Side-chain changes in a minibinder against a cAMP-binding protein

The target is a cAMP-binding protein from unclassified Candidatus Peregrinibacteria, possibly a single domain of it.

Target sequence: MSDETQGAFANLKALPLFAAMSDEEIQKILSVAVLQFFPVNYTVIKEGDPGDAMYIIKKGNVEIFKGSEELAVHTTNMAVLSAGDVFGEMALVSDRPRNATARTIEECEIFVLKKSDFDALLSENSALAAKVSTDVIDRMKKNERI

Starting binder: HSSPPIELSPDEREEFRFVFRRHYDILQKLKRKAESAGGSEEAREEIRILEKALAELEEAMREFGV

Backbone model:
């Protein structure tokens, strides 16, 4: 396991979707993520768009906020994420539109896990597919209560 | 918010149907593949895992009316 994936590995295990997965299963998931470079001030996720990927920050900082991209000022900043942090995870299990915007505030290196690549991995791995199915059920039941 | 968990809006129902069917199709395809693999202990364990997951998913779909 490379140093670059070790931090992301730990942070993925902290997420509910991945918490029941073995180290081997998480490594399979990381193997289909693709490292991409993003310039400063790049909108990675736009509020209202359909979700098609999860993102894992290798290097740099990303701000999360709500509101129009045309805002003269960002009146509310919901979070600033850094190396090792994950965002956009809901796209892997849900069809809901993005509920916030993620934009780089410096040059970033980000692992991109496409929903389609995640689904292809599930189609090849029974144990992983079963664990994801159970998590999806639990999440949808929890989501219904809210 | 105190409503029974089985009540869904039209948009929620469509989302639940789509998400549950996506995983149902994945699990069924994997199960058919394991059944065609000839009965090794690994294939039998795989089938047991998939059957359990399918049963849980079918019950959830029934619970939500999808």
């Amino acid at each position: 396991m490379s140093d670059e994936t070790q931090g992301a590995f730990a942070n993925l295990k902290a997420l509910p979707l991945f918490a029941a997965m073995s180290d081997e299963e998480i490594q399979k998931i990381l193997s289909v993520a693709v490292l991409q470079f993003f310039p400063v001030n790049y909108t990675v996720i736009k509020e209202g768009d359909p979700g098609d990927a999860m993102y894992i920050i290798k290097k740099g900082n990303v701000e999360i906020f709500k509101g129009s991209e045309e805002l003269a000022v960002h009146t509310t900043n919901m979070a600033v994420l850094s190396a090792g942090d994950v965002f956009g995870e809901m796209a892997l299990v849900s069809d809901r539109p993005r509920n916030a915007t993620a934009r780089t505030i410096e040059e970033c290196e980000i692992f991109v896990l496409k929903k389609s690549d995640f689904d292809a991995l599930l189609s090849e791995n029974s144990a992983l597919a079963a664990k994801v199915s159970t998590d999806v059920i639990d999440r949808m039941k929890k989501n219904e209560r809210i | 918010h105190s409503s029974p968990p089985i009540e869904l809006s039209p948009d929620e129902r469509e989302e639940f149907r789509f998400v549950f069917r996506r995983h149902y199709d994945i699990l069924q395809k994997l199960k058919r593949k394991a059944e065609s693999a000839g009965g090794s202990e690994e294939a039998r364990e795989e089938i047991r895992i998939l059957e359990k997951a399918l049963a849980e998913l079918e019950e959830a779909m029934r619970e939500f009316g999808v």

All structures and outcomes here are computed predictions, and none has been checked by experiment.

Round 1 mutates binder Glu12 to Arg and Glu63 to Val. Glu12 lies near the like-charged Glu144, and Glu63 forms a salt bridge with Lys141 (residues numbered above 66 belong to the target). Predicted affinity is essentially unchanged, so the starting design remains the current lead. Arg12 pairs with Glu144 but approaches the positive Arg96, while Val63 loses the bridge, so gains and losses may cancel.

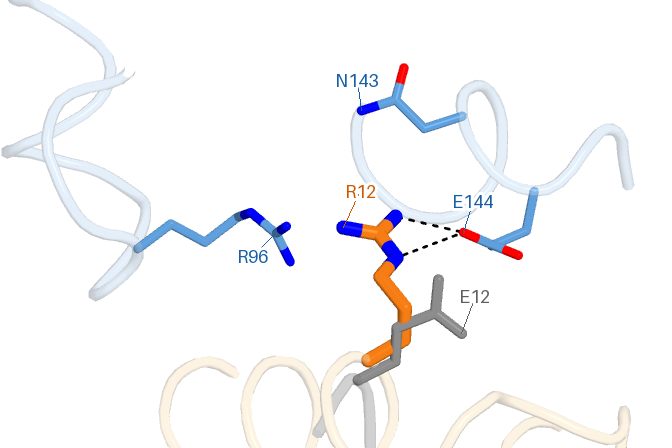
Glu12 to Arg near target Arg96 and Glu144, with the old side chain gray, the new one orange and target residues blue. Throughout, dashed lines are the polar contacts of just the one model drawn; the discussion ignores those that don't recur across predictions.

Round 2 changes Glu15 to His and Leu30 to Asn in the first helix. Glu15 hydrogen-bonds to target Ser94, bridges to Arg96 and touches Met140; Leu30 rests on Ser123, Glu124 and Ser126. The pair is predicted to improve binding and becomes the current lead. His15 lies against Ser94, Arg96 and Met140 and hydrogen-bonds to Asp95. Asn30 hydrogen-bonds to Ser126 and the Leu122 backbone, and binder Lys33 now reaches the Ser123 backbone. An amide plausibly suits this polar patch better than leucine, though either mutation could be responsible.

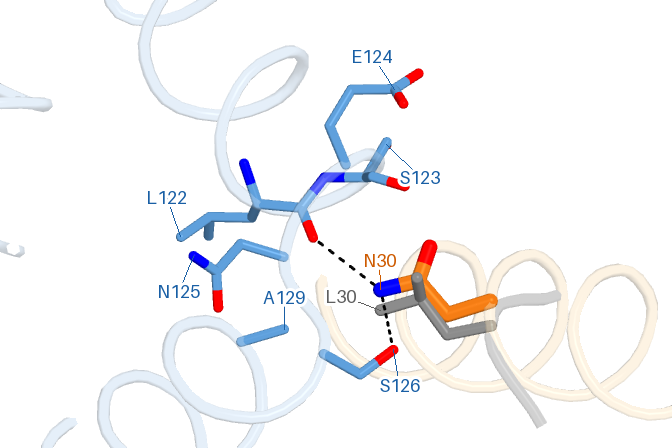
Leu30 to Asn beside target Leu122, Ser123 and Ser126.

In round 3, Glu7 goes to Ser, His23 to Tyr and Glu46 to Thr. Glu7, in a loop, has no lasting contact; His23 touches target Val136, and Glu46 hydrogen-bonds to Ser126. The variant ranks level with the current lead and is not kept. Tyr23 extends to Val132 and Ser133, but Ser126 loses its hydrogen bonds to positions 30 and 46, perhaps offsetting the extra packing.

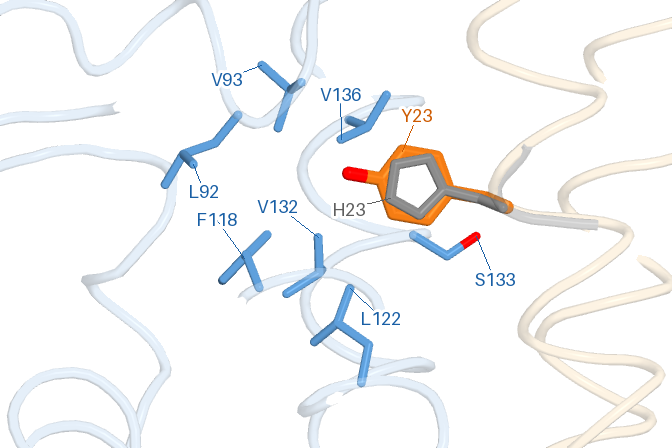
His23 to Tyr near target Val132, Ser133 and Val136.

Round 4 combines Leu8 to Pro, His15 to Asn and His23 to Phe. Leu8 makes no steady contact, His15 sits on the target's Ser94–Arg96 loop, and His23 on Val136. Predicted binding holds steady, as does the current lead. Phe23 adds Leu122, Val132 and Ser133, whereas Asn15 keeps only Asp95, bonding to its backbone. Again, a gain may balance a loss.

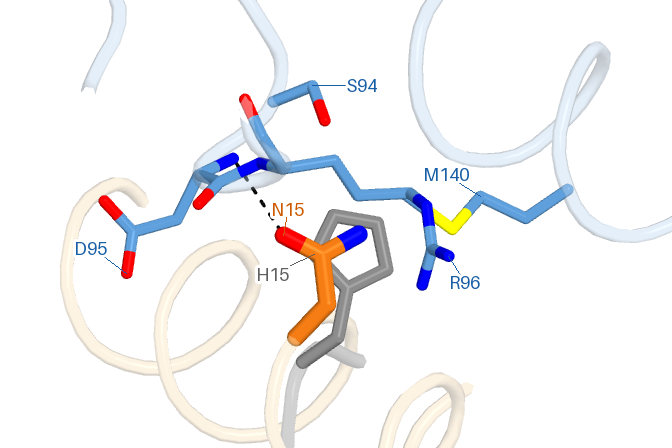
His15 to Asn beside target Ser94, Asp95 and Arg96.

Round 5 brings His15 to Asp, Val19 to Asn and Arg22 to Trp. His15 binds the target loop, Val19 touches Met140, and Arg22 bonds to the Leu92 backbone and bridges to Asp119, close to Lys115. This design is predicted to bind far more weakly and is discarded. Asp15 pairs with Arg96 but leaves Asp95, and Trp22 hydrogen-bonds to Asp119 with no salt bridge. Asn19 places a polar group against Met140, and binder Phe20 leaves Val136 and Ile137, so disturbed hydrophobic packing may contribute.

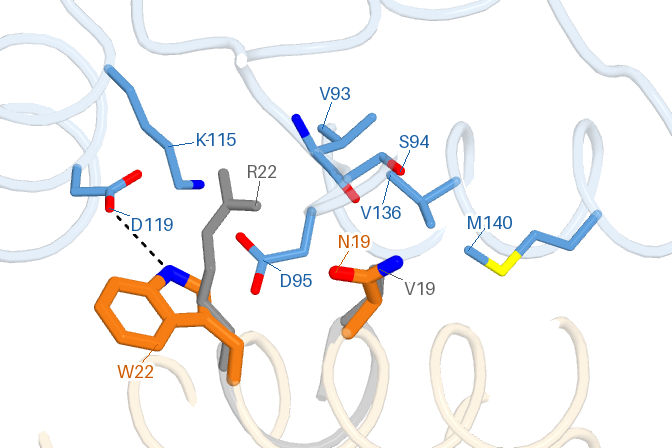
Arg22 to Trp and Val19 to Asn near target Asp119 and Met140.

Round 6 takes Val19, on target Met140, to Phe and His23, on Val136, to Tyr. No appreciable change in affinity is predicted, and neither is retained. Phe19 adds Val136 and Tyr23 reaches Leu122, Val132 and Ser133, but binder Phe20 loses Val136 and Ile137. The neighboring rings may be competing for one surface.

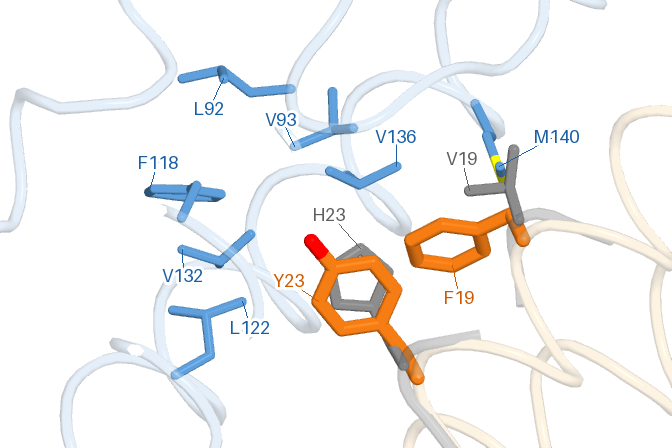
His23 to Tyr and Val19 to Phe near target Leu122, Val132, Val136 and Met140.

Round 7 mutates Phe20 to Tyr and Asn30 to Tyr. Phe20 covers target Val136, Ile137 and Met140, while Asn30 bonds to Leu122 and Ser126. The mutations are predicted to destabilize the complex severely and are rejected. No reliable binding mode emerges, so contacts cannot explain this. A hydroxyl on the hydrophobic patch or a bulky ring at position 30 could be the cause.

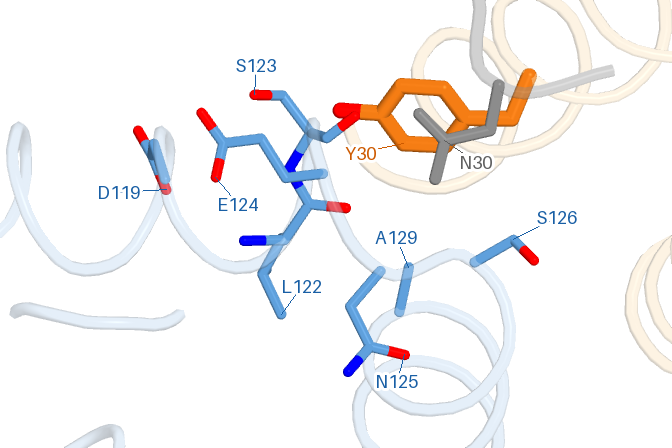
Asn30 to Tyr with target Leu122, Ser123 and Ser126.

Round 8 alters the second helix: Leu50 to Glu, Ala60 to Val and Glu63 to Asp. The original residues contact target Ser126, Ile137 and Lys141, respectively. Predicted affinity decreases sharply, and the current lead stands. Glu50 hydrogen-bonds to Ser126, but Asn30 and Glu46 no longer do. Val60 stays on Ile137 as Phe20 leaves it, and the shorter Asp63 misses Lys141. Disruption around Ser126 and crowding at Ile137 are both plausible causes.

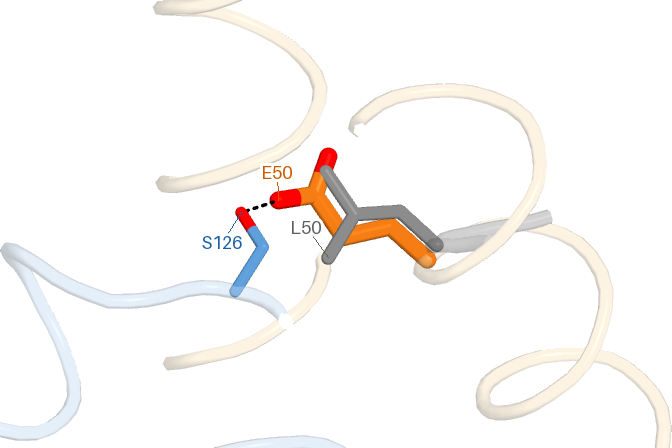
Leu50 to Glu beside target Ser126.

In round 9, Glu56 becomes Phe and Glu63 becomes Gln. Glu56 only grazes target Thr134 and Ile137, and Glu63 pairs with Lys141. The result ranks about the same and is set aside. Phe56 lies on Thr134, Ile137 and Asp138, and Gln63 hydrogen-bonds to Lys141. Binder Phe20 and Ala60 lose hydrophobic contacts, however, so packing seems merely redistributed.

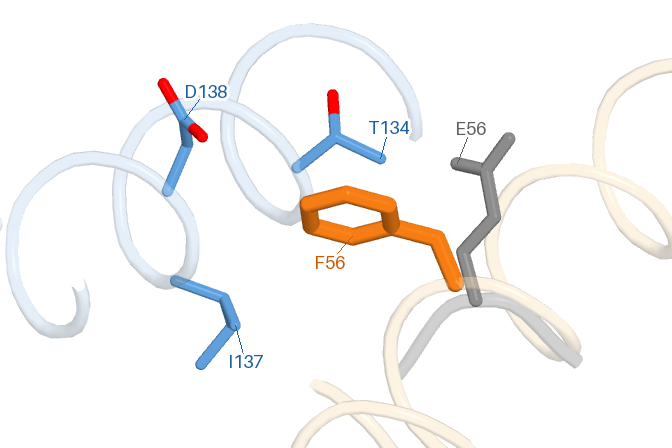
Glu56 to Phe near target Thr134, Ile137 and Asp138.

Round 10 changes Arg22 to Gln and Ile26 to Leu. Arg22 engages target Leu92, Lys115 and Asp119; Ile26 touches Asp119 and Leu122. The modelled complex is about as stable as before, and the current lead stays. Leu26 keeps Leu122, while Gln22 has no lasting partner. The salt bridge thus appears dispensable, perhaps because repulsion from Lys115 offsets it.

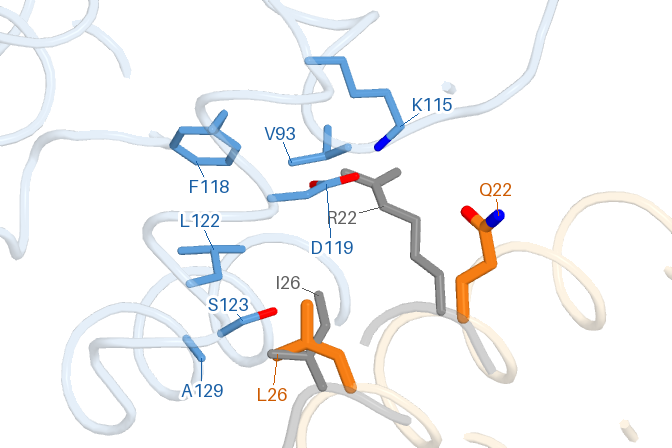
Arg22 to Gln and Ile26 to Leu near target Lys115, Asp119 and Leu122.

Round 11 tests His15 to Gln and Asn30 to Leu, replacing the residues that hydrogen-bond to target Asp95 and to Leu122 and Ser126. The combination is predicted to impair binding and is dropped. Gln15 bonds to Ser94 and Arg96 instead. Leu30 touches Ser123 and Ser126 but its side chain cannot hydrogen-bond, and Lys33 lets go of Ser123. This supports a role for the polar network without isolating it.

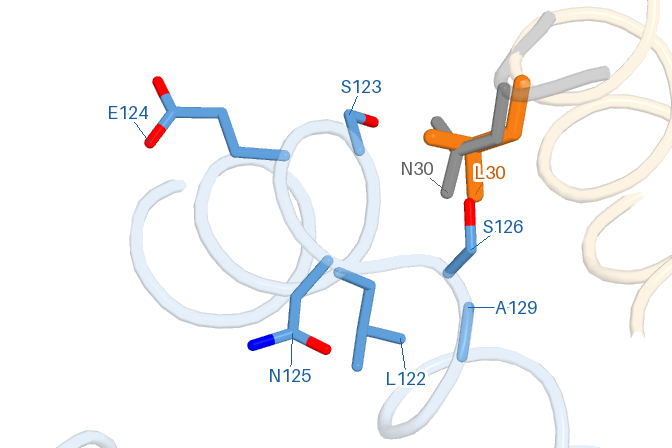
Asn30 to Leu beside target Leu122, Ser123 and Ser126.

Round 12 pairs Phe16 to Tyr with Arg22 to Lys. Phe16 rests on target Met140, and Arg22 links the Leu92 backbone and Asp119. Predicted affinity hardly moves, and the pair is not adopted. Tyr16 gains a hydrogen bond to the Met140 backbone, while Lys22 keeps the salt bridge but loses Leu92. Both substitutions are conservative, which probably explains the tolerance.

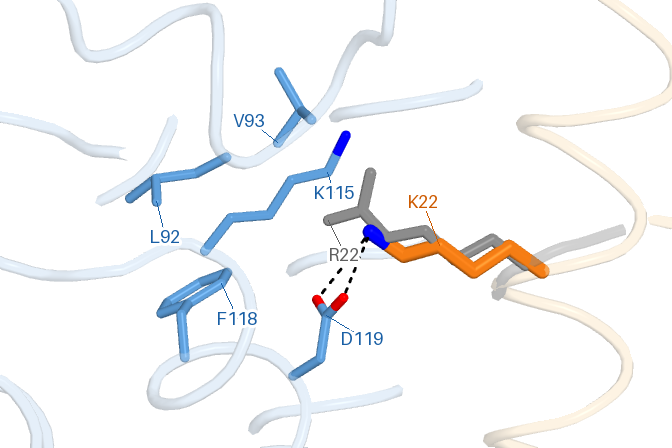
Arg22 to Lys near target Leu92, Lys115 and Asp119.

Round 13 introduces Phe20 to Leu, His23 to Tyr and Leu27 to His. Phe20 spans target Val136, Ile137 and Met140, His23 touches Val136, and Leu27 touches Ala129. This variant is predicted to bind more tightly, and all three mutations enter the current lead. Leu20 keeps only Met140, Tyr23 spreads across Leu122, Val132, Ser133 and Val136, and His27 adds a hydrogen bond to Ser133. Binder His15 also bonds to the Ile146 backbone, and Glu56 to Thr134. Since Tyr23 brought no net gain in rounds 3 and 6, the benefit may depend on a smaller neighbor at 20, the new bond from 27, or both.

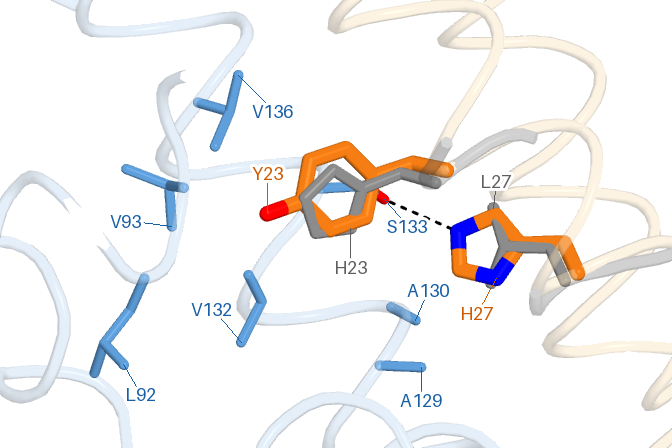
His23 to Tyr and Leu27 to His near target Ala129, Val132, Ser133 and Val136.

Round 14 makes Phe16 to Tyr, Val19 to Ile and Leu57 to Ile. The first two originally touch target Met140, and the third Ile137. The design ranks alongside the current lead without replacing it. Tyr16 and Ile19 stay on Met140; Ile57 only brushes Ile137, but Leu20 now reaches it and may compensate.

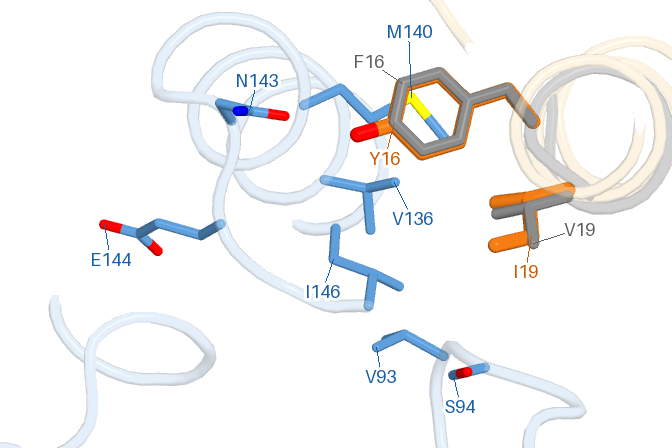
Val19 to Ile and Phe16 to Tyr around target Met140.

In round 15, Leu20 goes to His, Tyr23 to Phe and Phe64 to Leu. Leu20 contacts target Met140, Tyr23 the patch from Leu122 to Val136, and Phe64 both Met140 and Lys141. Predicted affinity decreases, so the mutations are abandoned. His20 has no steady contact, Phe23 loses Leu122, Leu64 loses Lys141, and His15 releases Ile146. Thinner packing at several sites is the likely cost.

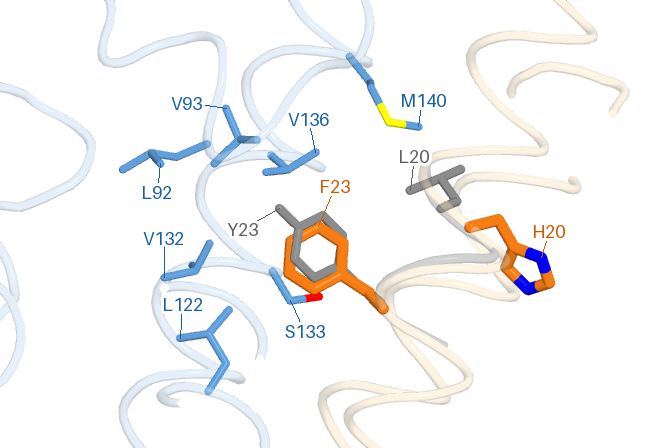
Tyr23 to Phe and Leu20 to His near target Leu122, Val136 and Met140.

Round 16 combines Phe16 to Tyr, Leu57 to Ile and Glu63 to Tyr, at positions facing target Met140, Ile137 and Lys141. Binding is predicted to be much the same, leaving the current lead in place. Tyr63 lies against Lys141, and binder Glu59 takes over the salt bridge, which may mask its loss.

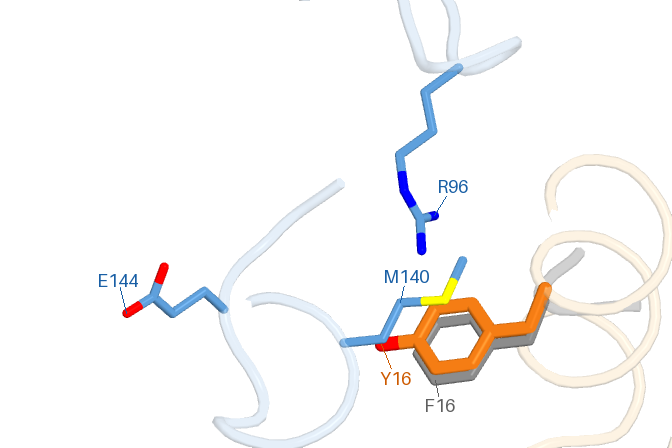
Phe16 to Tyr near target Arg96, Met140 and Glu144.

Round 17 mutates Asn30 to Lys and Leu57 to Met. Asn30 bonds to target Leu122 and Ser126, and Leu57 sits on Ile137. The variant ranks worse and is not kept. Lys30 bonds to the Ser123 backbone in place of Lys33, Ile26 leaves Leu122, and Met57 shifts to Ser133. Lysine may be too long to preserve the network, though leaving Ile137 could also matter.

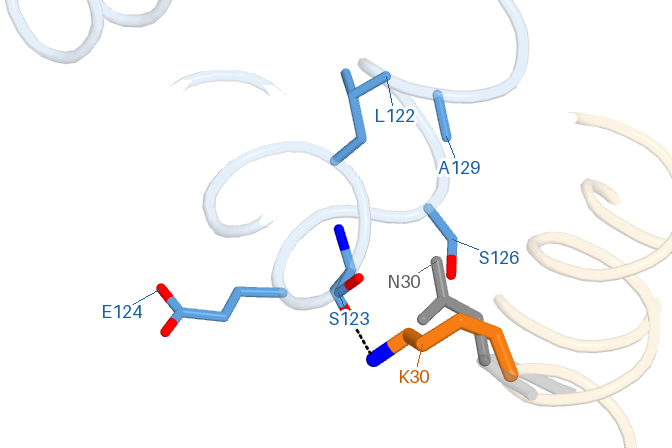
Asn30 to Lys beside target Leu122, Ser123 and Ser126.

Round 18 makes just Phe16 to Tyr and Leu57 to Ile, opposite target Met140 and Ile137. The predicted effect on binding is negligible, and the current lead is retained. Tyr16 stays on Met140 and Leu20 again reaches Ile137 as Ile57 recedes, suggesting that this pair is neutral by itself.

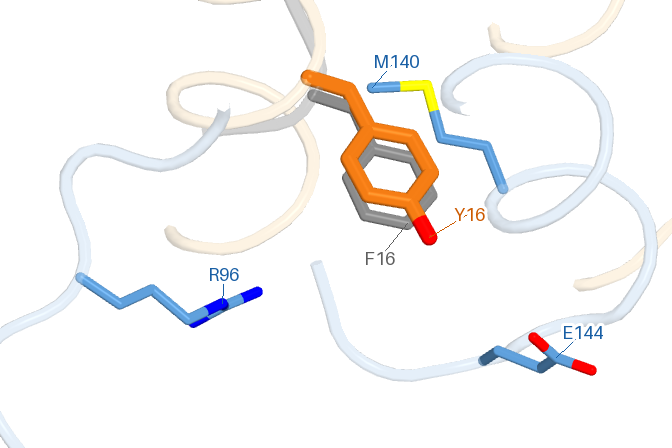
Phe16 to Tyr with target Met140 and Glu144.

Round 19 changes His27 to Leu, Asn30 to Tyr and Lys33 to His. The original side chains hydrogen-bond to target Ser133, to Leu122 and Ser126, and to Ser123, respectively. The set is predicted to impair binding drastically and is rejected. No dependable placement is found, so there are no contacts to interpret. Tyr30 is shared with round 7 and is therefore suspect, although it is never tested alone.

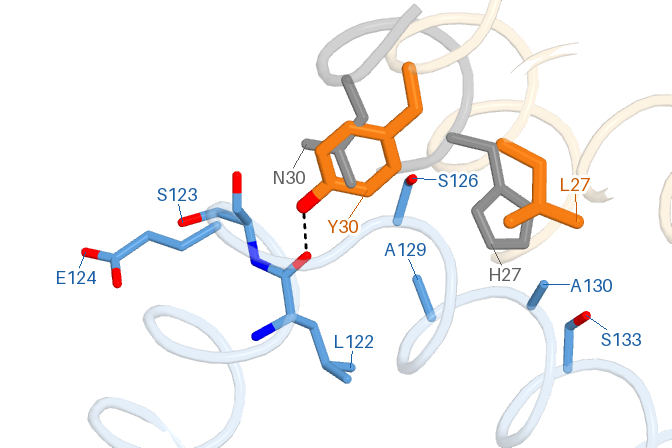
Asn30 to Tyr and His27 to Leu near target Ser123, Ser126 and Ser133.

The best design overall comes from round 13. It carries Glu15 to His, Phe20 to Leu, His23 to Tyr, Leu27 to His and Leu30 to Asn, and ranks better than the start, with a confidently predicted interface.

Final binder: HSSPPIELSPDEREHFRFVLRRYYDIHQKNKRKAESAGGSEEAREEIRILEKALAELEEAMREFGV

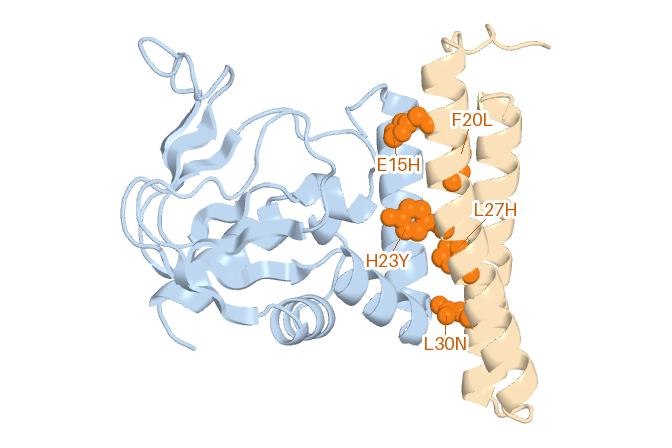
The final complex, with the target pale blue, the binder pale orange and side chains that differ from the start as orange spheres.

The predictions favor a binder with a hydrophobic center and well-fitted polar contacts on either side. Nonpolar residues at binder positions 16, 19, 20 and 64 gather around target Met140, Leu57 and Ala60 cover Ile137, and Tyr23 spans Leu122, Val132 and Val136. Histidine at 15 suits the loop around Asp95, and histidine at 27 supplies a bond to Ser133. Position 30 appears to want a compact hydrogen-bonding side chain, with Asn30, Lys33 and Glu46 together engaging Leu122, Ser123 and Ser126. The salt bridges from positions 22 and 63 seem replaceable. Although the mutations are never tested singly, the predictions argue against tyrosine, leucine or lysine at 30, polar groups at 19 or 20, and the combination of an acid at 50 with added bulk at 60.